# Designing a nanobody against a bacterial DUF2237 protein

The target is a bacterial DUF2237 domain-containing protein, or possibly one domain of it: MTTATNVLGTPLAPCCTSPMTGFYRDGCCNTGAGDMGVHVVCAQMTPEFLAFTKAQGNDLSTPMPAFQFPGLKPGDRWCLCAPRWQEALEAGVAPPVILDATHASAVEHVSLADLKNYAL

The starting nanobody, numbered sequentially like the target, is: QVQLQESGGGLVQAGGSLRLSCAASGSTIEYRVVGWYRQAPGKQRELLASINERGSTYYADSVKDRFTISRDNAKNTVYLQINSLKPEDTAVYYCNSVNIPFLDDEDQYWGQGTQVTVSS

In silico complex, binder last:
Amino acid sequence: MTTATNVLGTPLAPCCTSPMTGFYRDGCCNTGAGDMGVHVVCAQMTPEFLAFTKAQGNDLSTPMPAFQFPGLKPGDRWCLCAPRWQEALEAGVAPPVILDATHASAVEHVSLADLKNYAL
Amino acid sequence: QVQLQESGGGLVQAGGSLRLSCAASGSTIEYRVVGWYRQAPGKQRELLASINERGSTYYADSVKDRFTISRDNAKNTVYLQINSLKPEDTAVYYCNSVNIPFLDDEDQYWGQGTQVTVSS
Repeated sequence: MTTATNVLGTPLAPCCTSPMTGFYRDGCCNTGAGDMGVHVVCAQMTPEFLAFTKAQGNDLSTPMPAFQFPGLKPGDRWCLCAPRWQEALEAGVAPPVILDATHASAVEHVSLADLKNYAL
Repeated sequence: QVQLQESGGGLVQAGGSLRLSCAASGSTIEYRVVGWYRQAPGKQRELLASINERGSTYYADSVKDRFTISRDNAKNTVYLQINSLKPEDTAVYYCNSVNIPFLDDEDQYWGQGTQVTVSS
């Protein structure tokens, strides 16, 4: 986590380790050149978001034992793809975000004002 | 982008063993879930085993006492040790790599396969 900053300009905090999240599977919403999905928004799952994003082709709630993915439940925190968070915002179902754990690069894809409006 | 190449297949007598290798190039697979599948002629492709970034494993019931999956991140390679082989294990064996924060299809990679043939 050293050197990475969040959207508030402070050190990037961990998002969640249970379930383990992050592109690098280290619990942090860090990113790099290989992160095509831009997994930078630390969000807390809601039933409305999980249902919506599943309908959009991003099923985060169904367990996938073959991929050792337990499925997310409401209340779980996860490093979301920034475009998926924006998509949910436009549909009125964006989940709350944890600004301290949201990587600074998120503002390249979503507005800081919108993120702050959904901050926990 | 990840490219996967399987090796280690061949002809073996019933009761024998093989070690299959899935070597990755283009980018590291250390943060990814890797699975081994097989497909016999006229059958659907079936999942045999998977290993996540932390070394946790899953095995299909049909193989769990005979097959062992492991990973060597320094060599960017995942292995499948296949023991006590039976004629019904004859198939093309494939490896697959995914990163689970992407449940979208764009970050799933397959190898070309390696033939395993078990004679009685």

Nobody has measured binding here; every structure and outcome comes from computer prediction.

## CDR3 and its surroundings

The first mutant swaps the binder's Pro101 to Ala in CDR3, and it is predicted to perform better than the starting design. Proline makes no steady contact, whereas alanine rests against the target's His39 and hydrogen bonds to it through the backbone. Proline lacks a backbone NH, so freeing that group plausibly helps. Nearby, the binder's Phe102 gains contact with the target's Phe23 and Asp35, while Asn99 stops packing against Phe23. This mutant becomes the parent, the design on which further swaps are made.

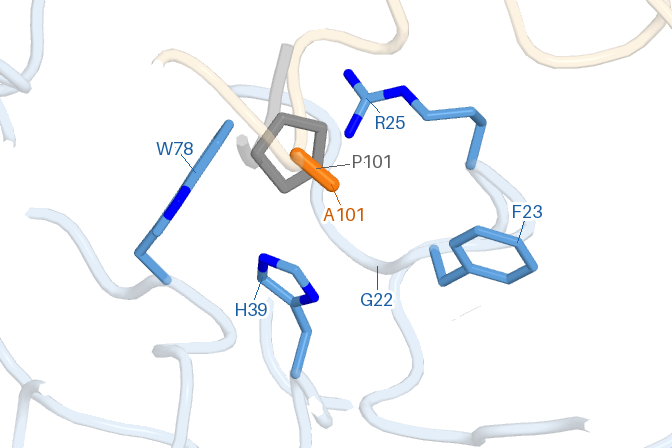
Pro101 to Ala, with the old side chain gray, the new one orange, and target residues including Phe23 and His39 blue. Here and below, any dashes link polar atoms that lie close in one sampled model; the text goes by what most predictions agree on, which may be fewer bonds.

Ala101 to Tyr is modeled next, and it appears to impair binding. Where alanine sits against the target's His39, tyrosine yields no reliable placement of the binder. The ring may be too bulky for this spot, and Ala101 stays.

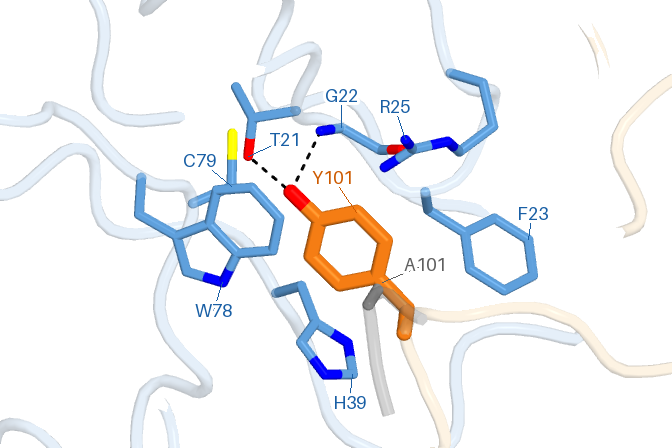
Ala101 to Tyr, near the target's Gly22, His39 and Trp78.

Versus the parent, a mutant combining Ser50 to Ala in CDR2 with Leu103 to Gln in CDR3 is probably the weaker binder. In the parent, Ser50 hydrogen bonds to the target's Gln68 and the backbone of Ala66, while Leu103 lies against the target's Leu60 and Phe69. The mutant's complex is too uncertain to read. Losing a hydroxyl or putting an amide on a hydrophobic patch could each be costly, and neither swap is kept.

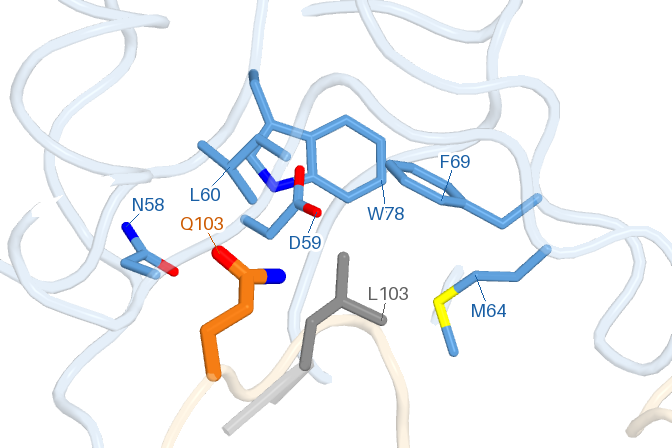
Leu103 to Gln, near the target's Leu60, Met64 and Phe69.

Setting Ile100 to Phe, in CDR3, against the parent gives the predicted advantage to the parent. Isoleucine nestles among the target's Arg25, Phe67 and Phe69, while phenylalanine leaves the docking uncertain. Both are hydrophobic, so size or shape is the likelier problem.

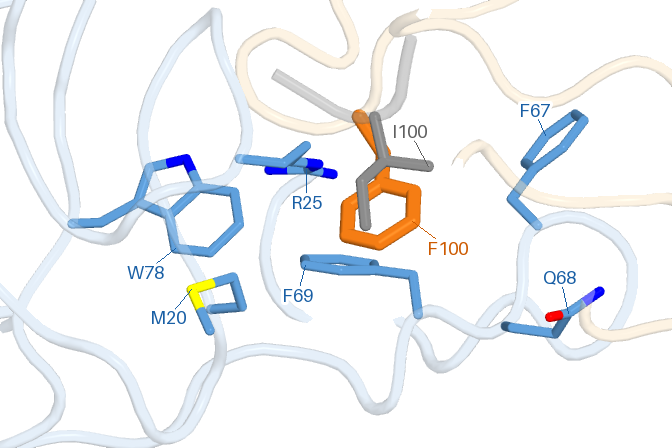
Ile100 to Phe, near the target's Arg25, Phe67 and Phe69.

If the binder acquires Asn99 to His in CDR3, the complex is expected to be far more stable. Histidine retains asparagine's hydrogen bond to the backbone of the target's Phe23 and adds packing against Phe23 and Arg25. Its ring seems to suit a site that offers both a polar partner and surfaces to lie against. This mutant is the new parent.

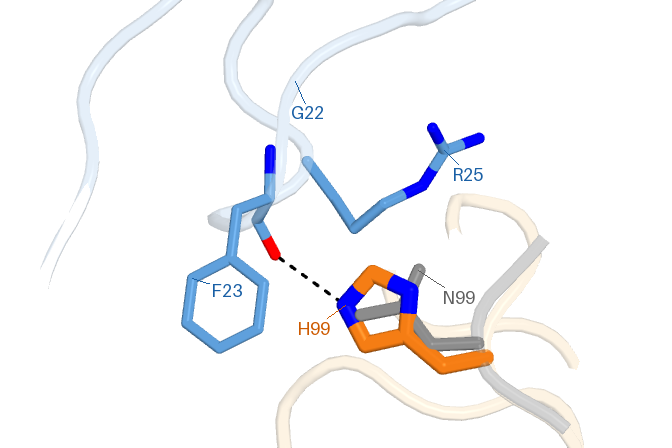
Asn99 to His, beside the target's Gly22, Phe23 and Arg25.

## Around the target's Phe67, Gln68 and Tyr24

With Ser56 to His in CDR2 and Leu103 to Met in CDR3, predicted affinity is lower than the parent's. His56 still hydrogen bonds to the target's Gln68 and now leans on it, but serine's backbone bond is gone. Met103 keeps leucine's contacts with the target's Met64 and Phe69, reaches Leu60, and bonds backbone to backbone with Asp59. Among other shifts, the binder's Ser50 loses a hydrogen bond to Gln68. Disturbance around Gln68 may outweigh the additions, though the swaps cannot be judged separately. Both are dropped.

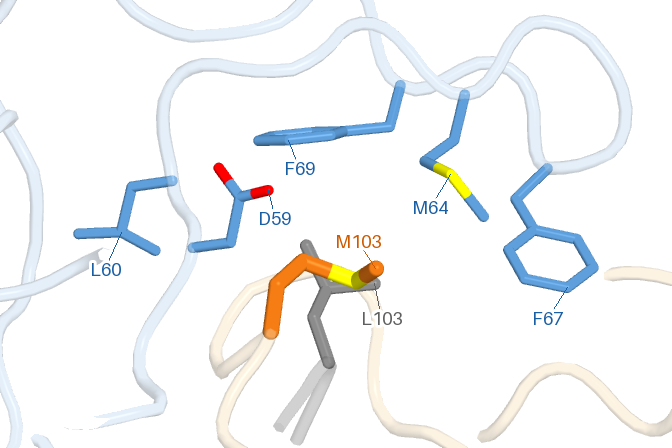
Leu103 to Met, near the target's Asp59, Leu60, Met64 and Phe69.

The mutant carrying Val98 to Leu in CDR3 performs worse than the parent in the prediction. Either side chain touches the target's Phe67, but the surroundings shift. The binder's Ser50 again loses a bond to Gln68, and its Leu47 and Arg54 leave the target's Ala66 and Met20, although new contacts form in CDR2. The longer side chain may nudge the binder out of position.

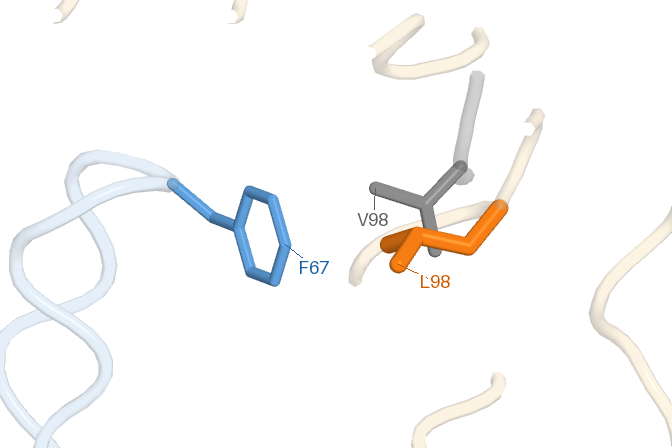
Val98 to Leu, beside the target's Phe67.

Modeling Tyr31 to Ala in CDR1 suggests that it greatly impairs binding. Tyrosine lies against the target's Tyr24, and with alanine no dependable binding arrangement emerges. A methyl group presumably cannot replace the broad contact between aromatic side chains.

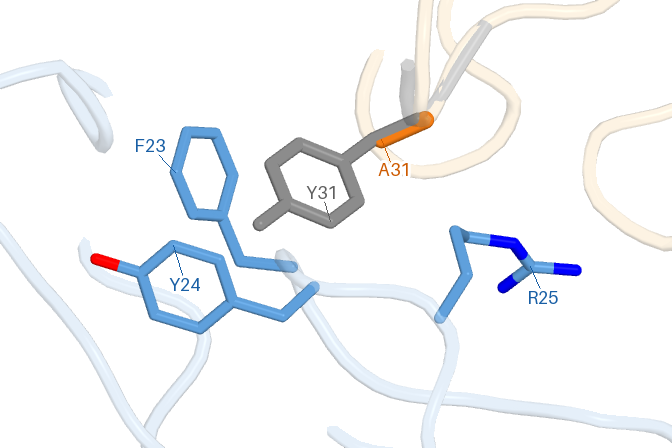
Tyr31 to Ala, near the target's Phe23, Tyr24 and Arg25.

Compared with the parent, the Val33 to Ile mutant, also in CDR1, is probably a much weaker binder. Isoleucine meets the target's Phe67 just as valine does, while the binder's His99 loses contact with the target's Arg25. The extra carbon may crowd a close fit, but the contacts do not fully explain so large an effect.

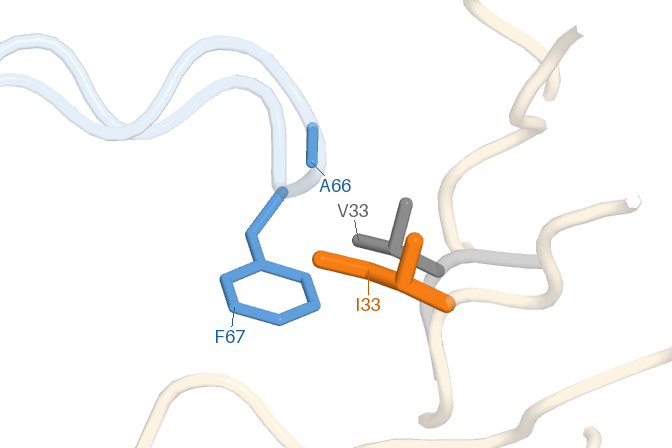
Val33 to Ile, beside the target's Ala66 and Phe67.

## The CDR2 edge

Between the parent and a mutant with both Glu53 to Gly and Tyr58 to Asp, the computed advantage goes to the parent by a wide margin. The binder's Glu53 lies along the target's Arg25 and forms a salt bridge with it, whereas Tyr58 only grazes the target's Gln68. The mutant cannot be placed with confidence. Losing the salt bridge is a plausible cause, but the new charge at 58 could also contribute.

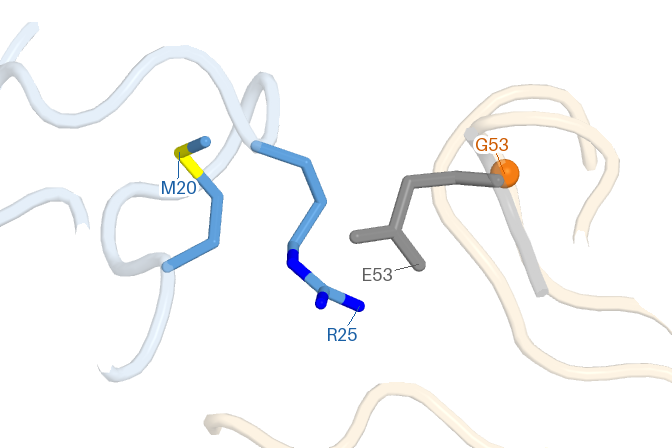
Glu53 to Gly, near the target's Met20 and Arg25.

Give the binder Ser56 to Asp, and the modeled complex is less stable. The backbone hydrogen bond to the target's Gln68 survives, but the side-chain bond does not. The binder's Arg54 also comes close to the target's Arg25, bringing positive charges together. Either change could account for the loss, and Ser56 stays.

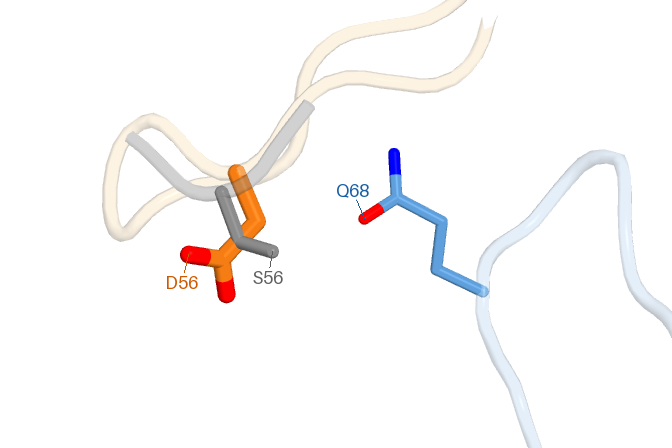
Ser56 to Asp, beside the target's Gln68.

Predicted affinity after Tyr58 to Phe seems about the same as the parent's. Both rings merely brush the target's Gln68, so the hydroxyl apparently contributes little. The parent keeps its tyrosine.

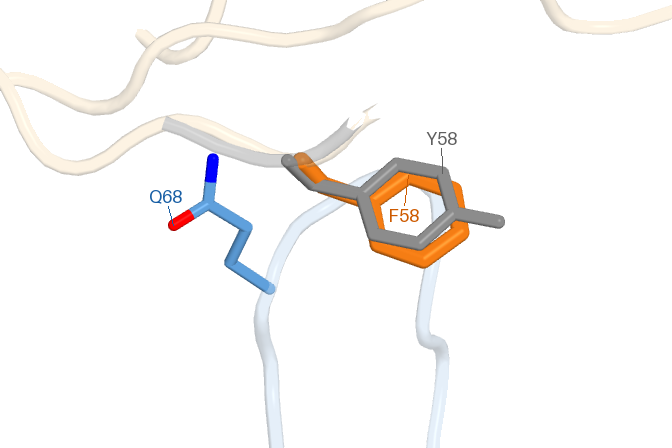
Tyr58 to Phe, beside the target's Gln68.

## Across the CDR loops

The Ala101 to Asn mutant in CDR3 is computed to perform on par with the parent. Asparagine keeps alanine's contacts with the target's His39 and also touches Gly22 and Trp78. It adds hydrogen bonds to the target's Thr21 and Arg25 and to the backbones of Gly22 and Cys79. Those bonds may only repay the cost of taking an amide out of water, so extra contacts need not bring a gain. Ala101 is retained.

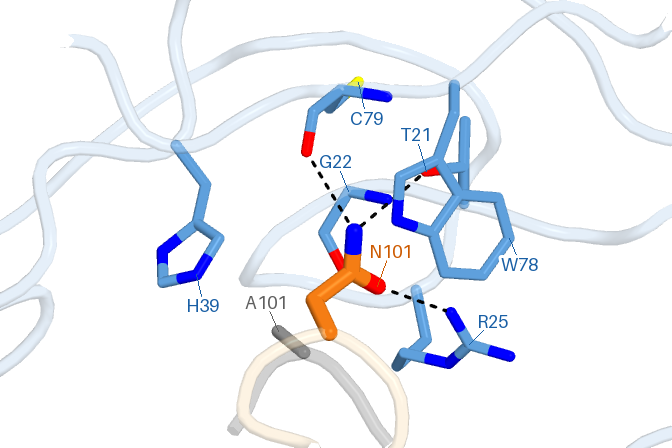
Ala101 to Asn, among the target's Thr21, Gly22, Arg25, His39, Trp78 and Cys79.

In the model, Val33 to Leu in CDR1 appears to weaken binding. Leucine keeps contact with the target's Phe67 and extends to Gln68, but the binder's Ser50 loses its hydrogen bond to the backbone of the target's Ala66. Together with the isoleucine result, this suggests little room for anything larger than valine.

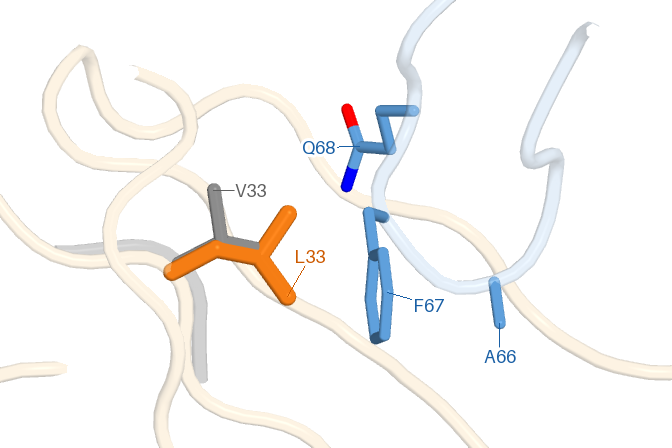
Val33 to Leu, near the target's Ala66, Phe67 and Gln68.

Next to the parent, a mutant with Tyr58 to Leu in CDR2 and Gln108 to Ile in CDR3 is probably the stronger binder. Both old side chains only skim the target. Now Leu58 settles against the target's Gln68, and Ile108 against its Phe67. Aliphatic side chains may fit these margins more closely, although the gain cannot be assigned to either swap alone. Both pass into the new parent.

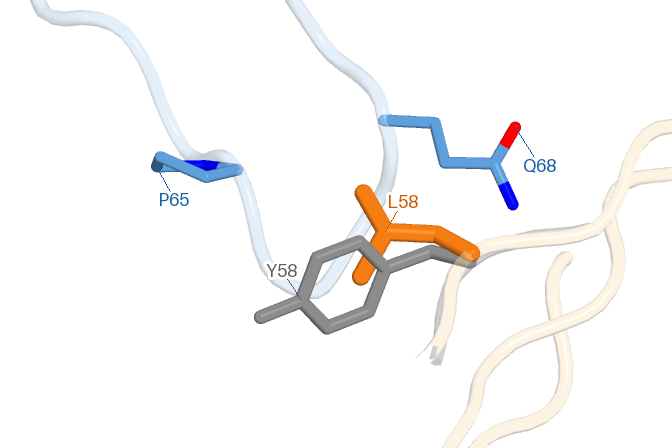
Tyr58 to Leu, near the target's Pro65 and Gln68.

Weighing Glu53 to Asp, in CDR2, against the parent, the prediction favors the parent. Aspartate preserves both the packing and the salt bridge with the target's Arg25, yet the binder's His99 loses contact with that arginine. The shorter acid may hold Arg25 in a less useful position, and Glu53 stays.

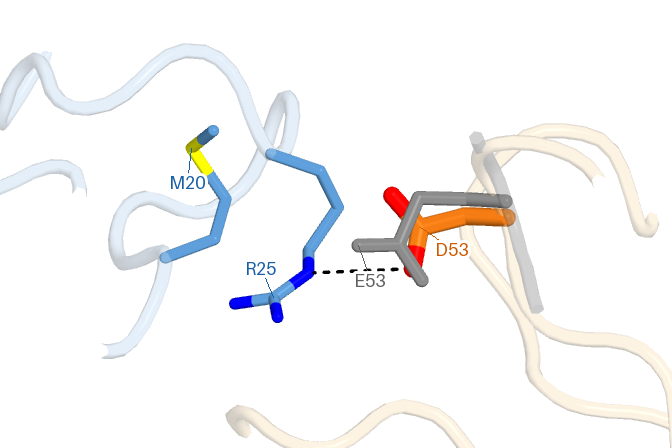
Glu53 to Asp, near the target's Met20 and Arg25.

## What the target wants from a binder

The best design carries Tyr58 to Leu, Asn99 to His, Pro101 to Ala and Gln108 to Ile, and is predicted to bind far better than the starting nanobody.

Its sequence is: QVQLQESGGGLVQAGGSLRLSCAASGSTIEYRVVGWYRQAPGKQRELLASINERGSTLYADSVKDRFTISRDNAKNTVYLQINSLKPEDTAVYYCNSVHIAFLDDEDIYWGQGTQVTVSS

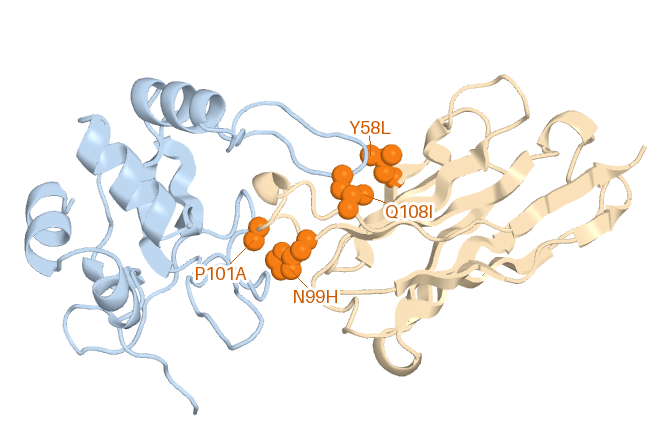
The final complex, with the target pale blue, the binder pale orange, and side chains that differ from the start as orange spheres.

Around the target's Phe23, Tyr24 and Arg25, the predictions favor an aromatic residue at binder position 31, glutamate at 53 and histidine at 99, which gives the largest single gain. Beside the target's His39, they favor a small or modest residue with a free backbone NH at 101, either alanine or asparagine.

The target's Phe67 and Phe69 are best met by closely sized aliphatic side chains: valine at 33 and 98, and isoleucine at 100. Leu58 and Ile108 are favored as a pair. Ser50, Asn52 and Ser56 supply hydrogen bonds around the target's Gln68, and Leu103 covers Met64, Phe67 and Phe69, although Ser50 and Leu103 are changed only alongside other swaps. Asn52, the packing of Phe102 and the salt bridge from Asp104 to the target's Arg84 go untested.

The predictions argue against extra bulk at 33, 98 and 100, tyrosine or proline at 101, alanine at 31, and aspartate at 53 or 56. They also favor checking a swap's neighbors, since a new side chain can keep its own contacts while costing the binder others.